# Mutating a nanobody against a DUF1579 domain-containing protein

Our target was a DUF1579 domain-containing protein from Hyphomonadaceae.

Target sequence: MRTIIGLLAAGALVACAQTPLSEDAAEPPAVQPGDLALLEGSWTGSLTYRDYSPPHEDVTIPATLEADQLDEGIRLELKYPDEPSAYDRSMLIASDEGRTLNSETVMSRTATGDEVTIVTTSDCEDDGRPAQCKVTYTLSPRVFEMKKMVALDSGEAPFRRNAYAFVRLAEAD

Starting nanobody, numbered sequentially: EVQLVESGGGLVQAGGSLRLSCVASGITLRDNFVAWYRQPPGNERDWVATIFDENTYYADSVKGRFTVSRDNAKNTLYLQMNSLEPEDTATYYCWDVDNEIWGQGTLVTVSS

Co-folded model of the target and the binder:
Amino acid sequence: MRTIIGLLAAGALVACAQTPLSEDAAEPPAVQPGDLALLEGSWTGSLTYRDYSPPHEDVTIPATLEADQLDEGIRLELKYPDEPSAYDRSMLIASDEGRTLNSETVMSRTATGDEVTIVTTSDCEDDGRPAQCKVTYTLSPRVFEMKKMVALDSGEAPFRRNAYAFVRLAEAD
Amino acid sequence: EVQLVESGGGLVQAGGSLRLSCVASGITLRDNFVAWYRQPPGNERDWVATIFDENTYYADSVKGRFTVSRDNAKNTLYLQMNSLEPEDTATYYCWDVDNEIWGQGTLVTVSS
């Protein structure tokens, strides 16, 4: 009477090789959606800059900022009440999934509470001399700071080129 | 709060080597520019070296003898000093360029 010999026919179940995600595969730092939107509105504060003329003292002047959200980024309009003919217009545009801010490479992003700190680096020039630049953006609902540091390729001590410090203007009732 | 603590100074013979350390807390060294300065006895502080992202910068007087480096996991800045000369005698300081914070310093004495 019957002996059943069970041979498993090869239905090959291919074991997929699983590669675990490593810590080294973590996503690079990037500007996040909504980070730059913190800038929208009206701001008052100051610009401190290193004078290009000897003895290269820091100079602090009042500044105002109007920032407007556009489809392609945030438009910045900087004005200087004590120098009414001077102004700067620029754009802040995050690209490459937030890994680039204008021509600057995002080095880090730290969020603590309602404050975001973004640090960037770029190849730049200072008074015609090749340099590495670092910009620190501090973004929050009430405070915006932007600081630029320069390290000349020639190997001089690094220095602060400029720093903006802004507080948001209160809205009228 | 931001703190920088230097260590590794001491007495060494000319031609010798030392490695200085600067341990940081309250900041992440990877994201900040941190430099070495030194103050020779009776003199002002002089810039020695800076590390800046992946780039290093040196004063002419130390090029080829000193190496600055960073260990991000330990949040520590290093200064490897080789071929030491009596003119390298100074108190060495770590300086956080962005926050304008000094460490307490570590004394290096190079004897003839």
């Amino acid at each position: 009477m019957r002996t059943i010999i069970g041979l498993l026919a090869a239905g090959a179940l291919v074991a997929c090789a699983q590669t675990p995600l490593s810590e080294d595969a973590a996503e690079p730092p990037a500007v996040q959606p909504g980070d730059l939107a913190l800038l929208e509105g009206s701001w008052t504060g100051s610009l401190t800059y290193r004078d290009y003329s000897p003895p290269h003292e820091d100079v602090t002047i009042p500044a105002t900022l109007e920032a407007d959200q556009l489809d392609e980024g945030i438009r910045l309009e900087l004005k200087y009440p004590d120098e009414p003919s001077a102004y700067d217009r620029s754009m802040l545009i995050a690209s490459d999934e937030g890994r680039t801010l204008n021509s600057e490479t995002v080095m880090s992003r730290t969020a603590t509470g309602d404050e975001v700190t973004i640090v960037t680096t770029s190849d730049c020039e200072d008074d015609g001399r090749p340099a590495q630049c670092k910009v620190t953006y501090t973004l929050s609902p009430r405070v915006f700071e932007m600081k630029k540091m320069v390290a000349l390729d020639s190997g001089e001590a690094p220095f602060r080129r400029n720093a903006y410090a802004f507080v948001r203007l209160a809205e009228a009732d | 709060e931001v703190q920088l603590v230097e260590s590794g100074g001491g007495l060494v013979q000319a031609g010798g080597s030392l490695r200085l350390s600067c341990v940081a807390s309250g900041i992440t060294l990877r994201d900040n520019f941190v430099a070495w300065y030194r103050q020779p006895p009776g003199n002002e502080r002089d810039w020695v070296a800076t590390i800046f992202d992946e780039n290093t910068y040196y004063a002419d007087s130390v090029k080829g003898r000193f190496t600055v480096s960073r260990d991000n996991a330990k949040n520590t800045l290093y200064l490897q000093m080789n071929s030491l000369e009596p003119e390298d005698t100074a108190t060495y300081y770590c300086w956080d360029v962005d926050n304008e914070i000094w460490g307490q310093g570590t004394l290096v004495t190079v004897s003839s």

Every structure and binding outcome you will meet here was predicted by computer, and none was measured.

## Step 1: Asp53Leu

Following Asp53Leu, the binder was predicted to bind more tightly, and this became the incumbent, our best design so far. In CDR2, aspartate had rested against the target's Met107. Leucine kept that contact and also reached the target's Thr121, plausibly because a nonpolar side chain suited this patch of strand.

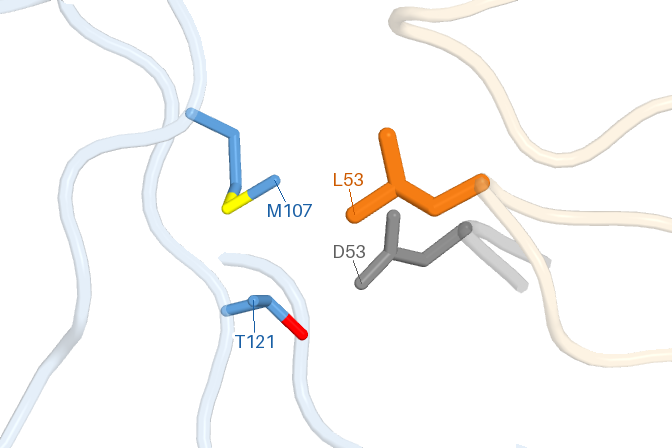
Asp53Leu by the target's Met107 and Thr121, with the old side chain gray, the new one orange and target residues blue. The close-ups each come from a single predicted structure, whose polar contacts are dashed; the text counts only contacts that most of the models share.

## Step 2: Tyr57Trp

Tyr57Trp, compared with the incumbent, produced tighter predicted binding and was carried forward. The CDR2 tyrosine had leaned on the target's Ala151. Tryptophan spread across the target's Gln132, Ala151 and Gly155 and hydrogen-bonded to the backbone of Leu152. Its broader ring and NH donor probably both helped.

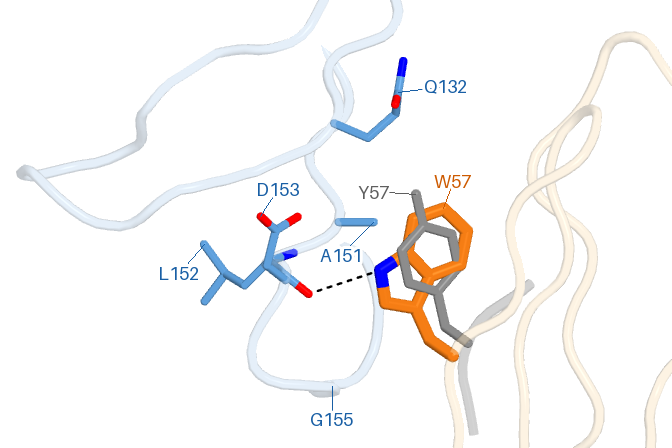
Tyr57Trp with the target's Gln132, Ala151, Leu152 and Gly155.

## Step 3: Tyr58Gly + Asp98Pro

With Tyr58Gly + Asp98Pro, the binder was expected to bind far less readily, and we kept the incumbent. No reliable complex emerged. Tyr58 in CDR2 had only grazed the target's Gly155, but Asp98 in CDR3 had made a salt bridge to the target's Lys134 and a backbone hydrogen bond to Lys147. Proline lacks both the charge and a backbone NH, though either mutation could have been responsible.

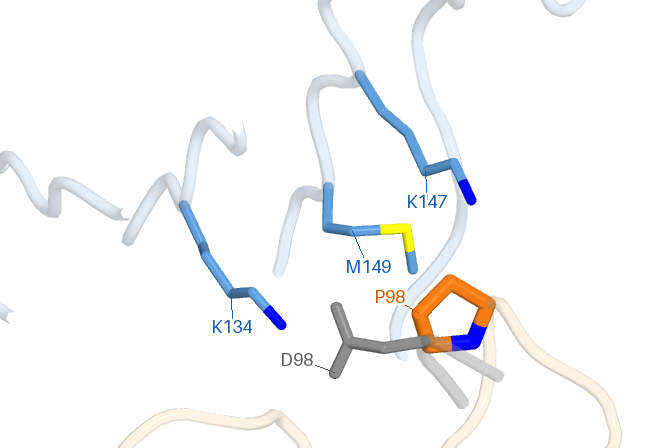
Asp98Pro near the target's Lys134, Lys147 and Met149.

## Step 4: Asp31Ser + Asn32Arg

For Asp31Ser + Asn32Arg, in CDR1, the prediction was greatly weakened binding. Ser31 kept the backbone hydrogen bond to the target's Lys134, but both it and the binder's Phe52 lost touch with the target's Met107. Asn32 had also hydrogen-bonded to that lysine, whereas arginine scarcely met it, perhaps because like charges repel.

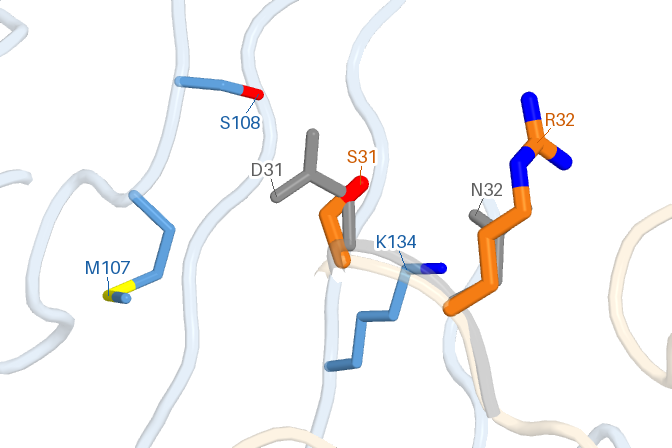
Asp31Ser + Asn32Arg beside the target's Met107, Ser108 and Lys134.

## Step 5: Thr50Arg + Glu100Asp

So, Thr50Arg + Glu100Asp versus the incumbent: the variant was predicted to bind far more weakly. It could not be placed with confidence. Thr50 in CDR2 had sat against the target's loop residue Pro158, and Glu100 in CDR3 had paired with the target's Arg160. Arginine may have been too bulky, or aspartate too short.

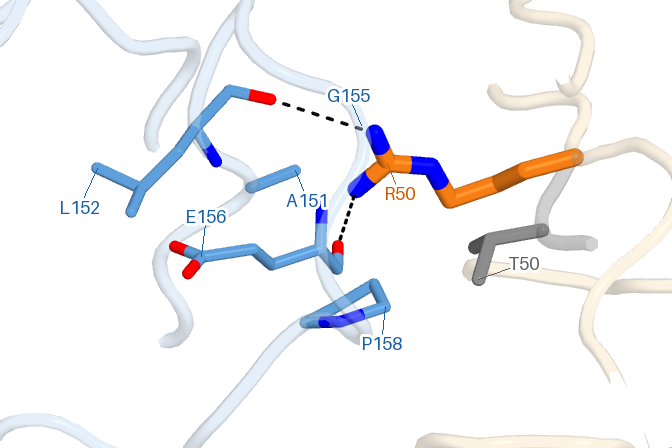
Thr50Arg near the target's Ala151, Glu156 and Pro158.

## Step 6: Phe52Leu

Following Phe52Leu, predicted binding stayed about the same, so the incumbent remained. The CDR2 ring had covered the target's Met107, Gln132 and Lys134; leucine touched only the lysine. The binder's Leu53 and Asn55 also lost contacts, while its Asp31 traded the target's Met107 for a hydrogen bond to Ser108. Why these losses cost so little was unclear.

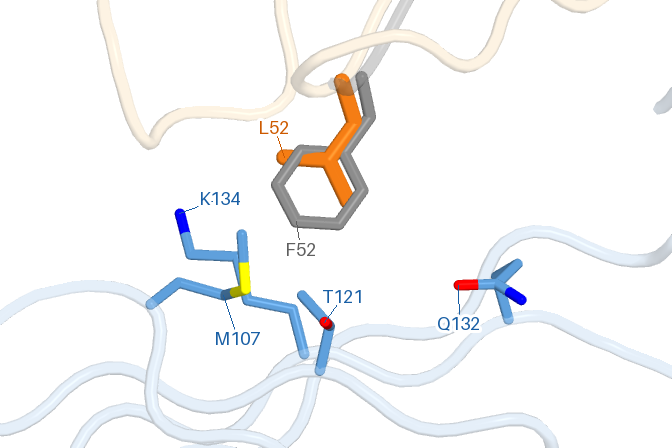
Phe52Leu among the target's Met107, Gln132 and Lys134.

## Step 7: Thr50Met

Thr50Met produced far looser predicted binding than the incumbent. Threonine's contact with the target's Pro158 gave way to a complex too uncertain to interpret. This mutation came alone, and it suggested that even an uncharged, flexible side chain could be too long here.

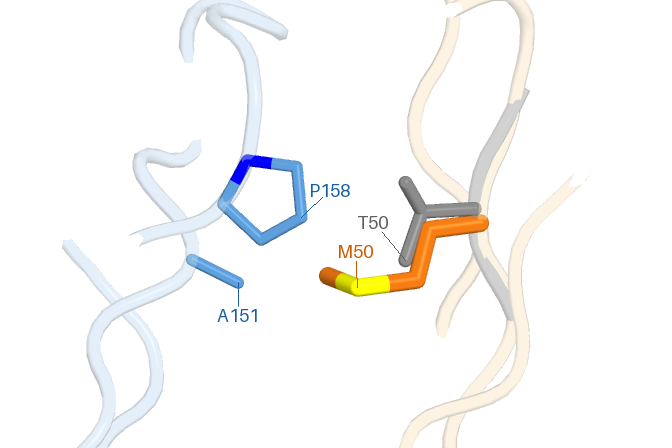
Thr50Met beside the target's Ala151 and Pro158.

## Step 8: Asp98Thr + Glu100Leu

Carrying Asp98Thr + Glu100Leu, the binder was expected to bind much less readily. There was no trustworthy pose to inspect. Notice, though, that these CDR3 acids had formed salt bridges with the target's Lys134 and Arg160, which neutral side chains could not reproduce.

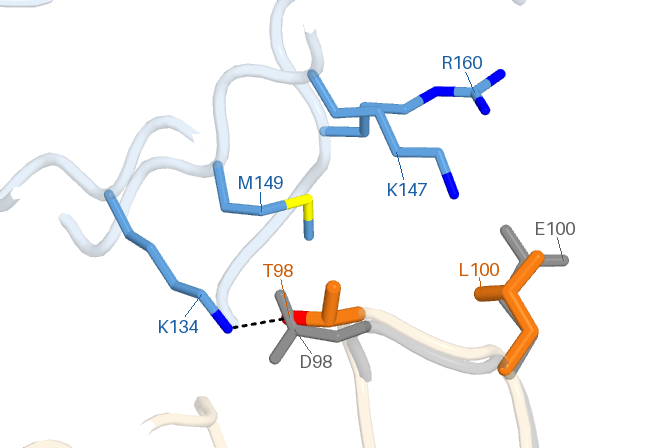
Asp98Thr + Glu100Leu with the target's Lys134, Lys147 and Arg160.

## Step 9: Leu53Phe

For Leu53Phe, the computed verdict was essentially unchanged binding, and leucine stayed. Phenylalanine touched the target's Met107 but no longer Thr121. The binder's Asp31 and Phe52 came away from that methionine, while Asp31 gained a hydrogen bond to the target's Ser108. The ring apparently just redistributed contacts.

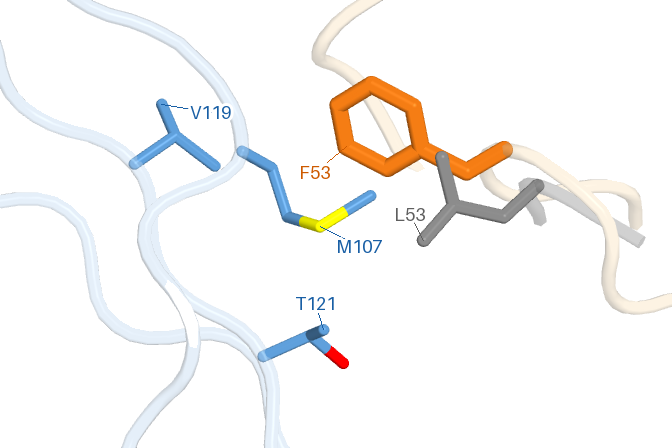
Leu53Phe near the target's Met107, Val119 and Thr121.

## Step 10: Asp31Ile + Asn55His

Set Asp31Ile + Asn55His against the incumbent, and the variant was the tighter predicted binder, so it took over. Ile31 kept the backbone hydrogen bond to the target's Lys134 and lay against Ser108, where aspartate had touched Met107. The binder's Phe52 also left that methionine. In CDR2, His55 preserved asparagine's hydrogen bond to the target's Gln132 and added packing there. Either mutation might have supplied the gain.

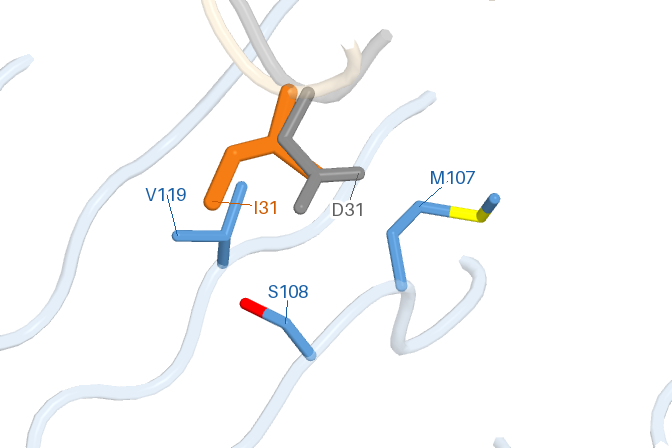
Asp31Ile by the target's Met107, Ser108 and Val119.

## Step 11: Phe33Asn + Asp98Ser

Following Phe33Asn + Asp98Ser, the binder was predicted to hold the target far less tightly. Its position became uncertain. Phe33 in CDR1 had nestled among the target's Lys134, Met149, Ala151 and Pro158, a largely nonpolar surface that probably suited asparagine poorly. Serine, meanwhile, removed the charge facing that same lysine.

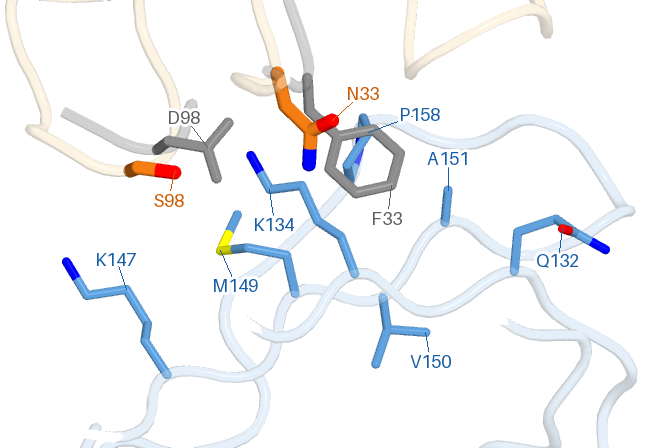
Phe33Asn + Asp98Ser with the target's Lys134, Lys147, Met149 and Pro158.

## Step 12: Trp57Val + Asp98Met

Trp57Val + Asp98Met gave much looser modelled binding than the incumbent, without a dependable binding geometry. Valine had neither tryptophan's reach over the target's Gln132, Ala151 and Gly155 nor its donor for the Leu152 backbone. Methionine could not form a salt bridge with the target's Lys134. We could not separate these effects.

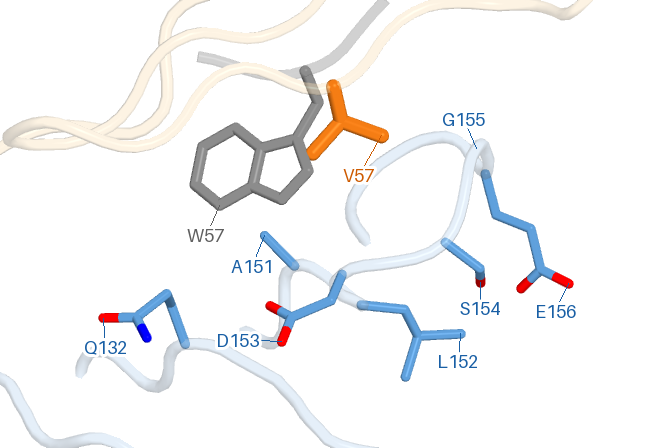
Trp57Val near the target's Gln132, Ala151, Leu152 and Gly155.

## Step 13: Thr50Phe

With Thr50Phe, the binder was expected to bind far less readily. Yet phenylalanine touched more of the target, adding Ala151, Glu156 and Ala157 to Pro158. Elsewhere, the binder's framework Trp47 lost the target's Glu156, and its Leu53 lost Met107. As with arginine and methionine, a larger side chain may have pushed the partners out of alignment.

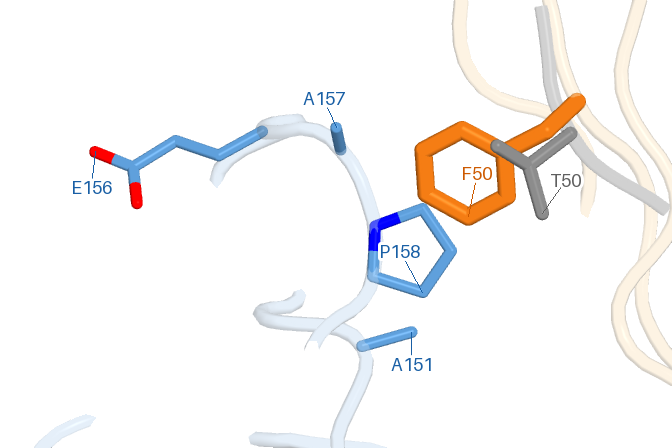
Thr50Phe against the target's Ala151, Glu156, Ala157 and Pro158.

## Step 14: Leu53Asp + His55Phe

For Leu53Asp + His55Phe, the prediction was improved binding, making this the new incumbent. The restored Asp53 touched the target's Met107 but not Thr121, and Phe55 lay against the target's Gln132 without histidine's hydrogen bond. The binder's Phe52 regained Met107, while its Asp98 lost packing on the target's Lys134 but kept the salt bridge. Since leucine had earlier beaten aspartate, we might suspect Phe55 helped, but it was never tested alone.

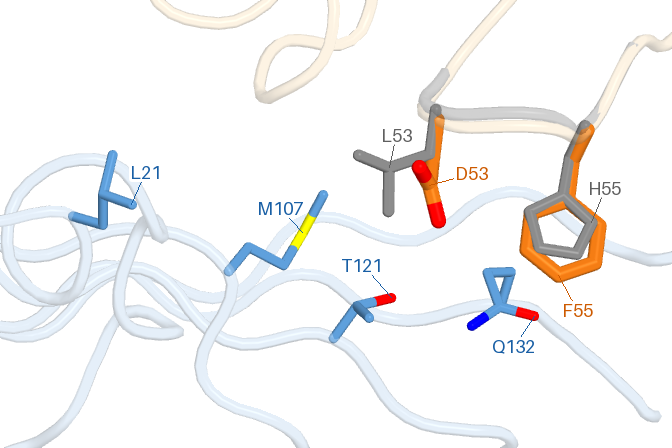
Leu53Asp + His55Phe with the target's Met107, Thr121 and Gln132.

## Step 15: Ile31Phe + Asp98Tyr

So, Ile31Phe + Asp98Tyr versus the incumbent: predicted binding was far weaker. No convincing arrangement was found. Ile31 had by now settled against the target's Met107, Ser108 and Val119, where a rigid ring might have fitted badly. Tyrosine also removed the acid paired with the target's Lys134.

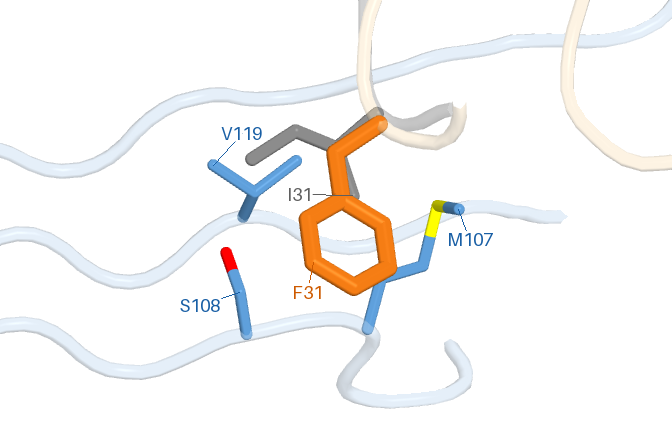
Ile31Phe beside the target's Met107, Ser108 and Val119.

## Step 16: Phe33Ile + Phe55Leu

Following Phe33Ile + Phe55Leu, the binder was predicted to bind less tightly, though the drop was not drastic. Ile33 retained the target's Lys134, Met149 and Pro158 but missed Ala151. Leu55 still met the target's Gln132, and the binder's Val97 gained the target's Phe159. Smaller aliphatic groups perhaps filled one or both sites less well.

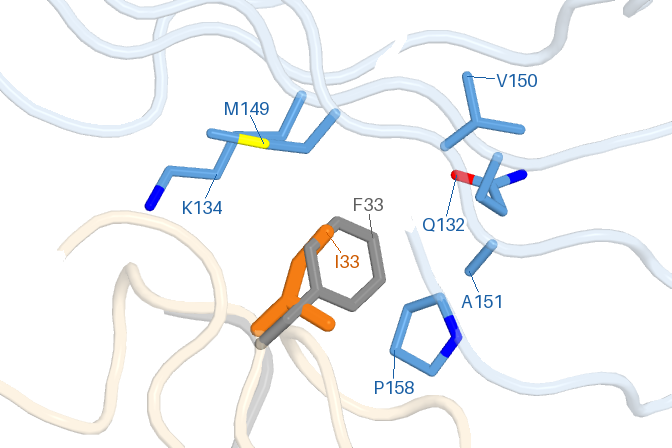
Phe33Ile among the target's Lys134, Met149, Ala151 and Pro158.

## Step 17: Phe33Trp

Phe33Trp, compared with the incumbent, produced far looser predicted binding. Tryptophan kept all of phenylalanine's partners and added the target's Val150, but the binder's neighboring Asn32 lost its hydrogen bond to the target's Lys134. The larger ring may have crowded an already filled site.

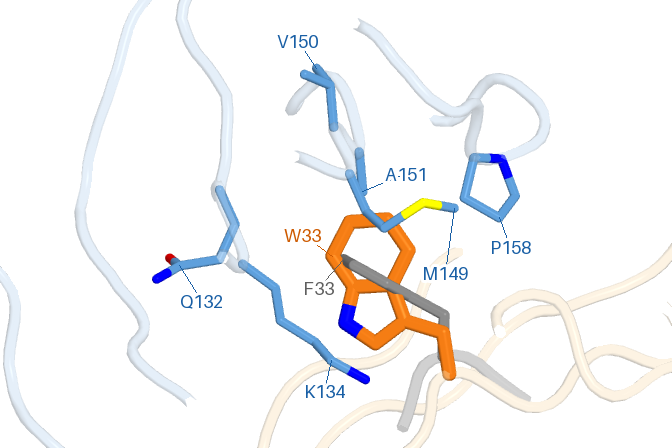
Phe33Trp with the target's Lys134, Met149, Val150, Ala151 and Pro158.

## Step 18: Phe55Trp + Asp98Tyr

With Phe55Trp + Asp98Tyr, the binder was expected to bind much less readily, and the incumbent stood. Trp55 rested on the target's Gln132, as phenylalanine had. Tyr98 lay against the target's Thr136, Lys147 and Met149, without the Lys134 salt bridge or the backbone hydrogen bond to Lys147. New packing probably could not replace those polar interactions.

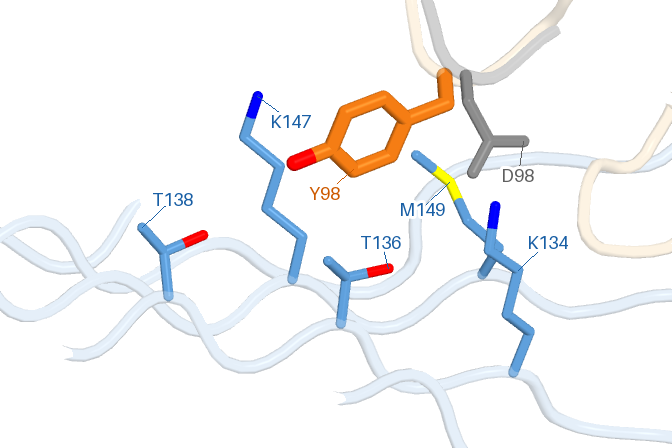
Asp98Tyr near the target's Lys134, Thr136, Lys147 and Met149.

## What this target wants

The best design came from step 14 and carried Asp31Ile + Asn55Phe + Tyr57Trp relative to the start. It was predicted to bind far better than the starting nanobody, with a confidently modelled interface.

Final sequence: EVQLVESGGGLVQAGGSLRLSCVASGITLRINFVAWYRQPPGNERDWVATIFDEFTWYADSVKGRFTVSRDNAKNTLYLQMNSLEPEDTATYYCWDVDNEIWGQGTLVTVSS

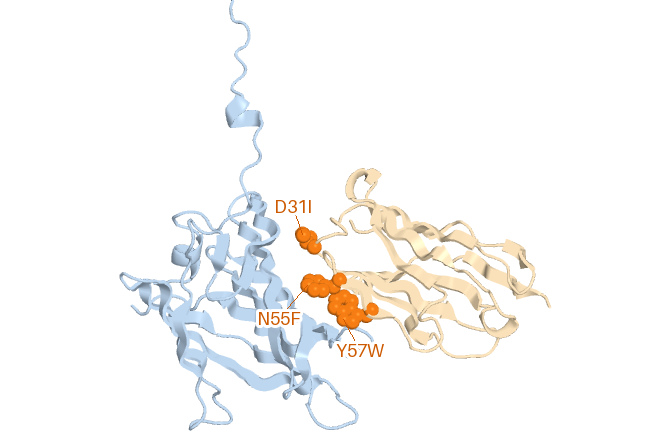
The whole final complex, with the target pale blue, the binder pale orange and side chains differing from the start as orange spheres.

So what should you take home? The predictions favored surrounding the target's Lys134 with the binder's Ile31 backbone, Asn32, Phe33 and Asp98. Every replacement of Asp98 accompanied a large predicted loss, although always alongside another mutation. Phenylalanine appeared the best size at binder position 33: tryptophan fared poorly alone, as did smaller residues in combinations.

Along the target's strands, the predictions favored nonpolar packing, with the binder's Ile31 on Met107, Ser108 and Val119, and its Phe55 on Gln132, though neither gain was isolated. The clearest case was the binder's Trp57, whose ring covered the target's Ala151 and Gly155 while bonding to the Leu152 backbone. Binder positions 52 and 53 were more forgiving.

Against the target's loop, where the binder's Trp47, Thr50 and Val97 made contact, the predictions favored keeping position 50 small. They argued against bulk there, against outgrowing phenylalanine at position 33, and against trading polar bonds to the target's Lys134 for extra packing.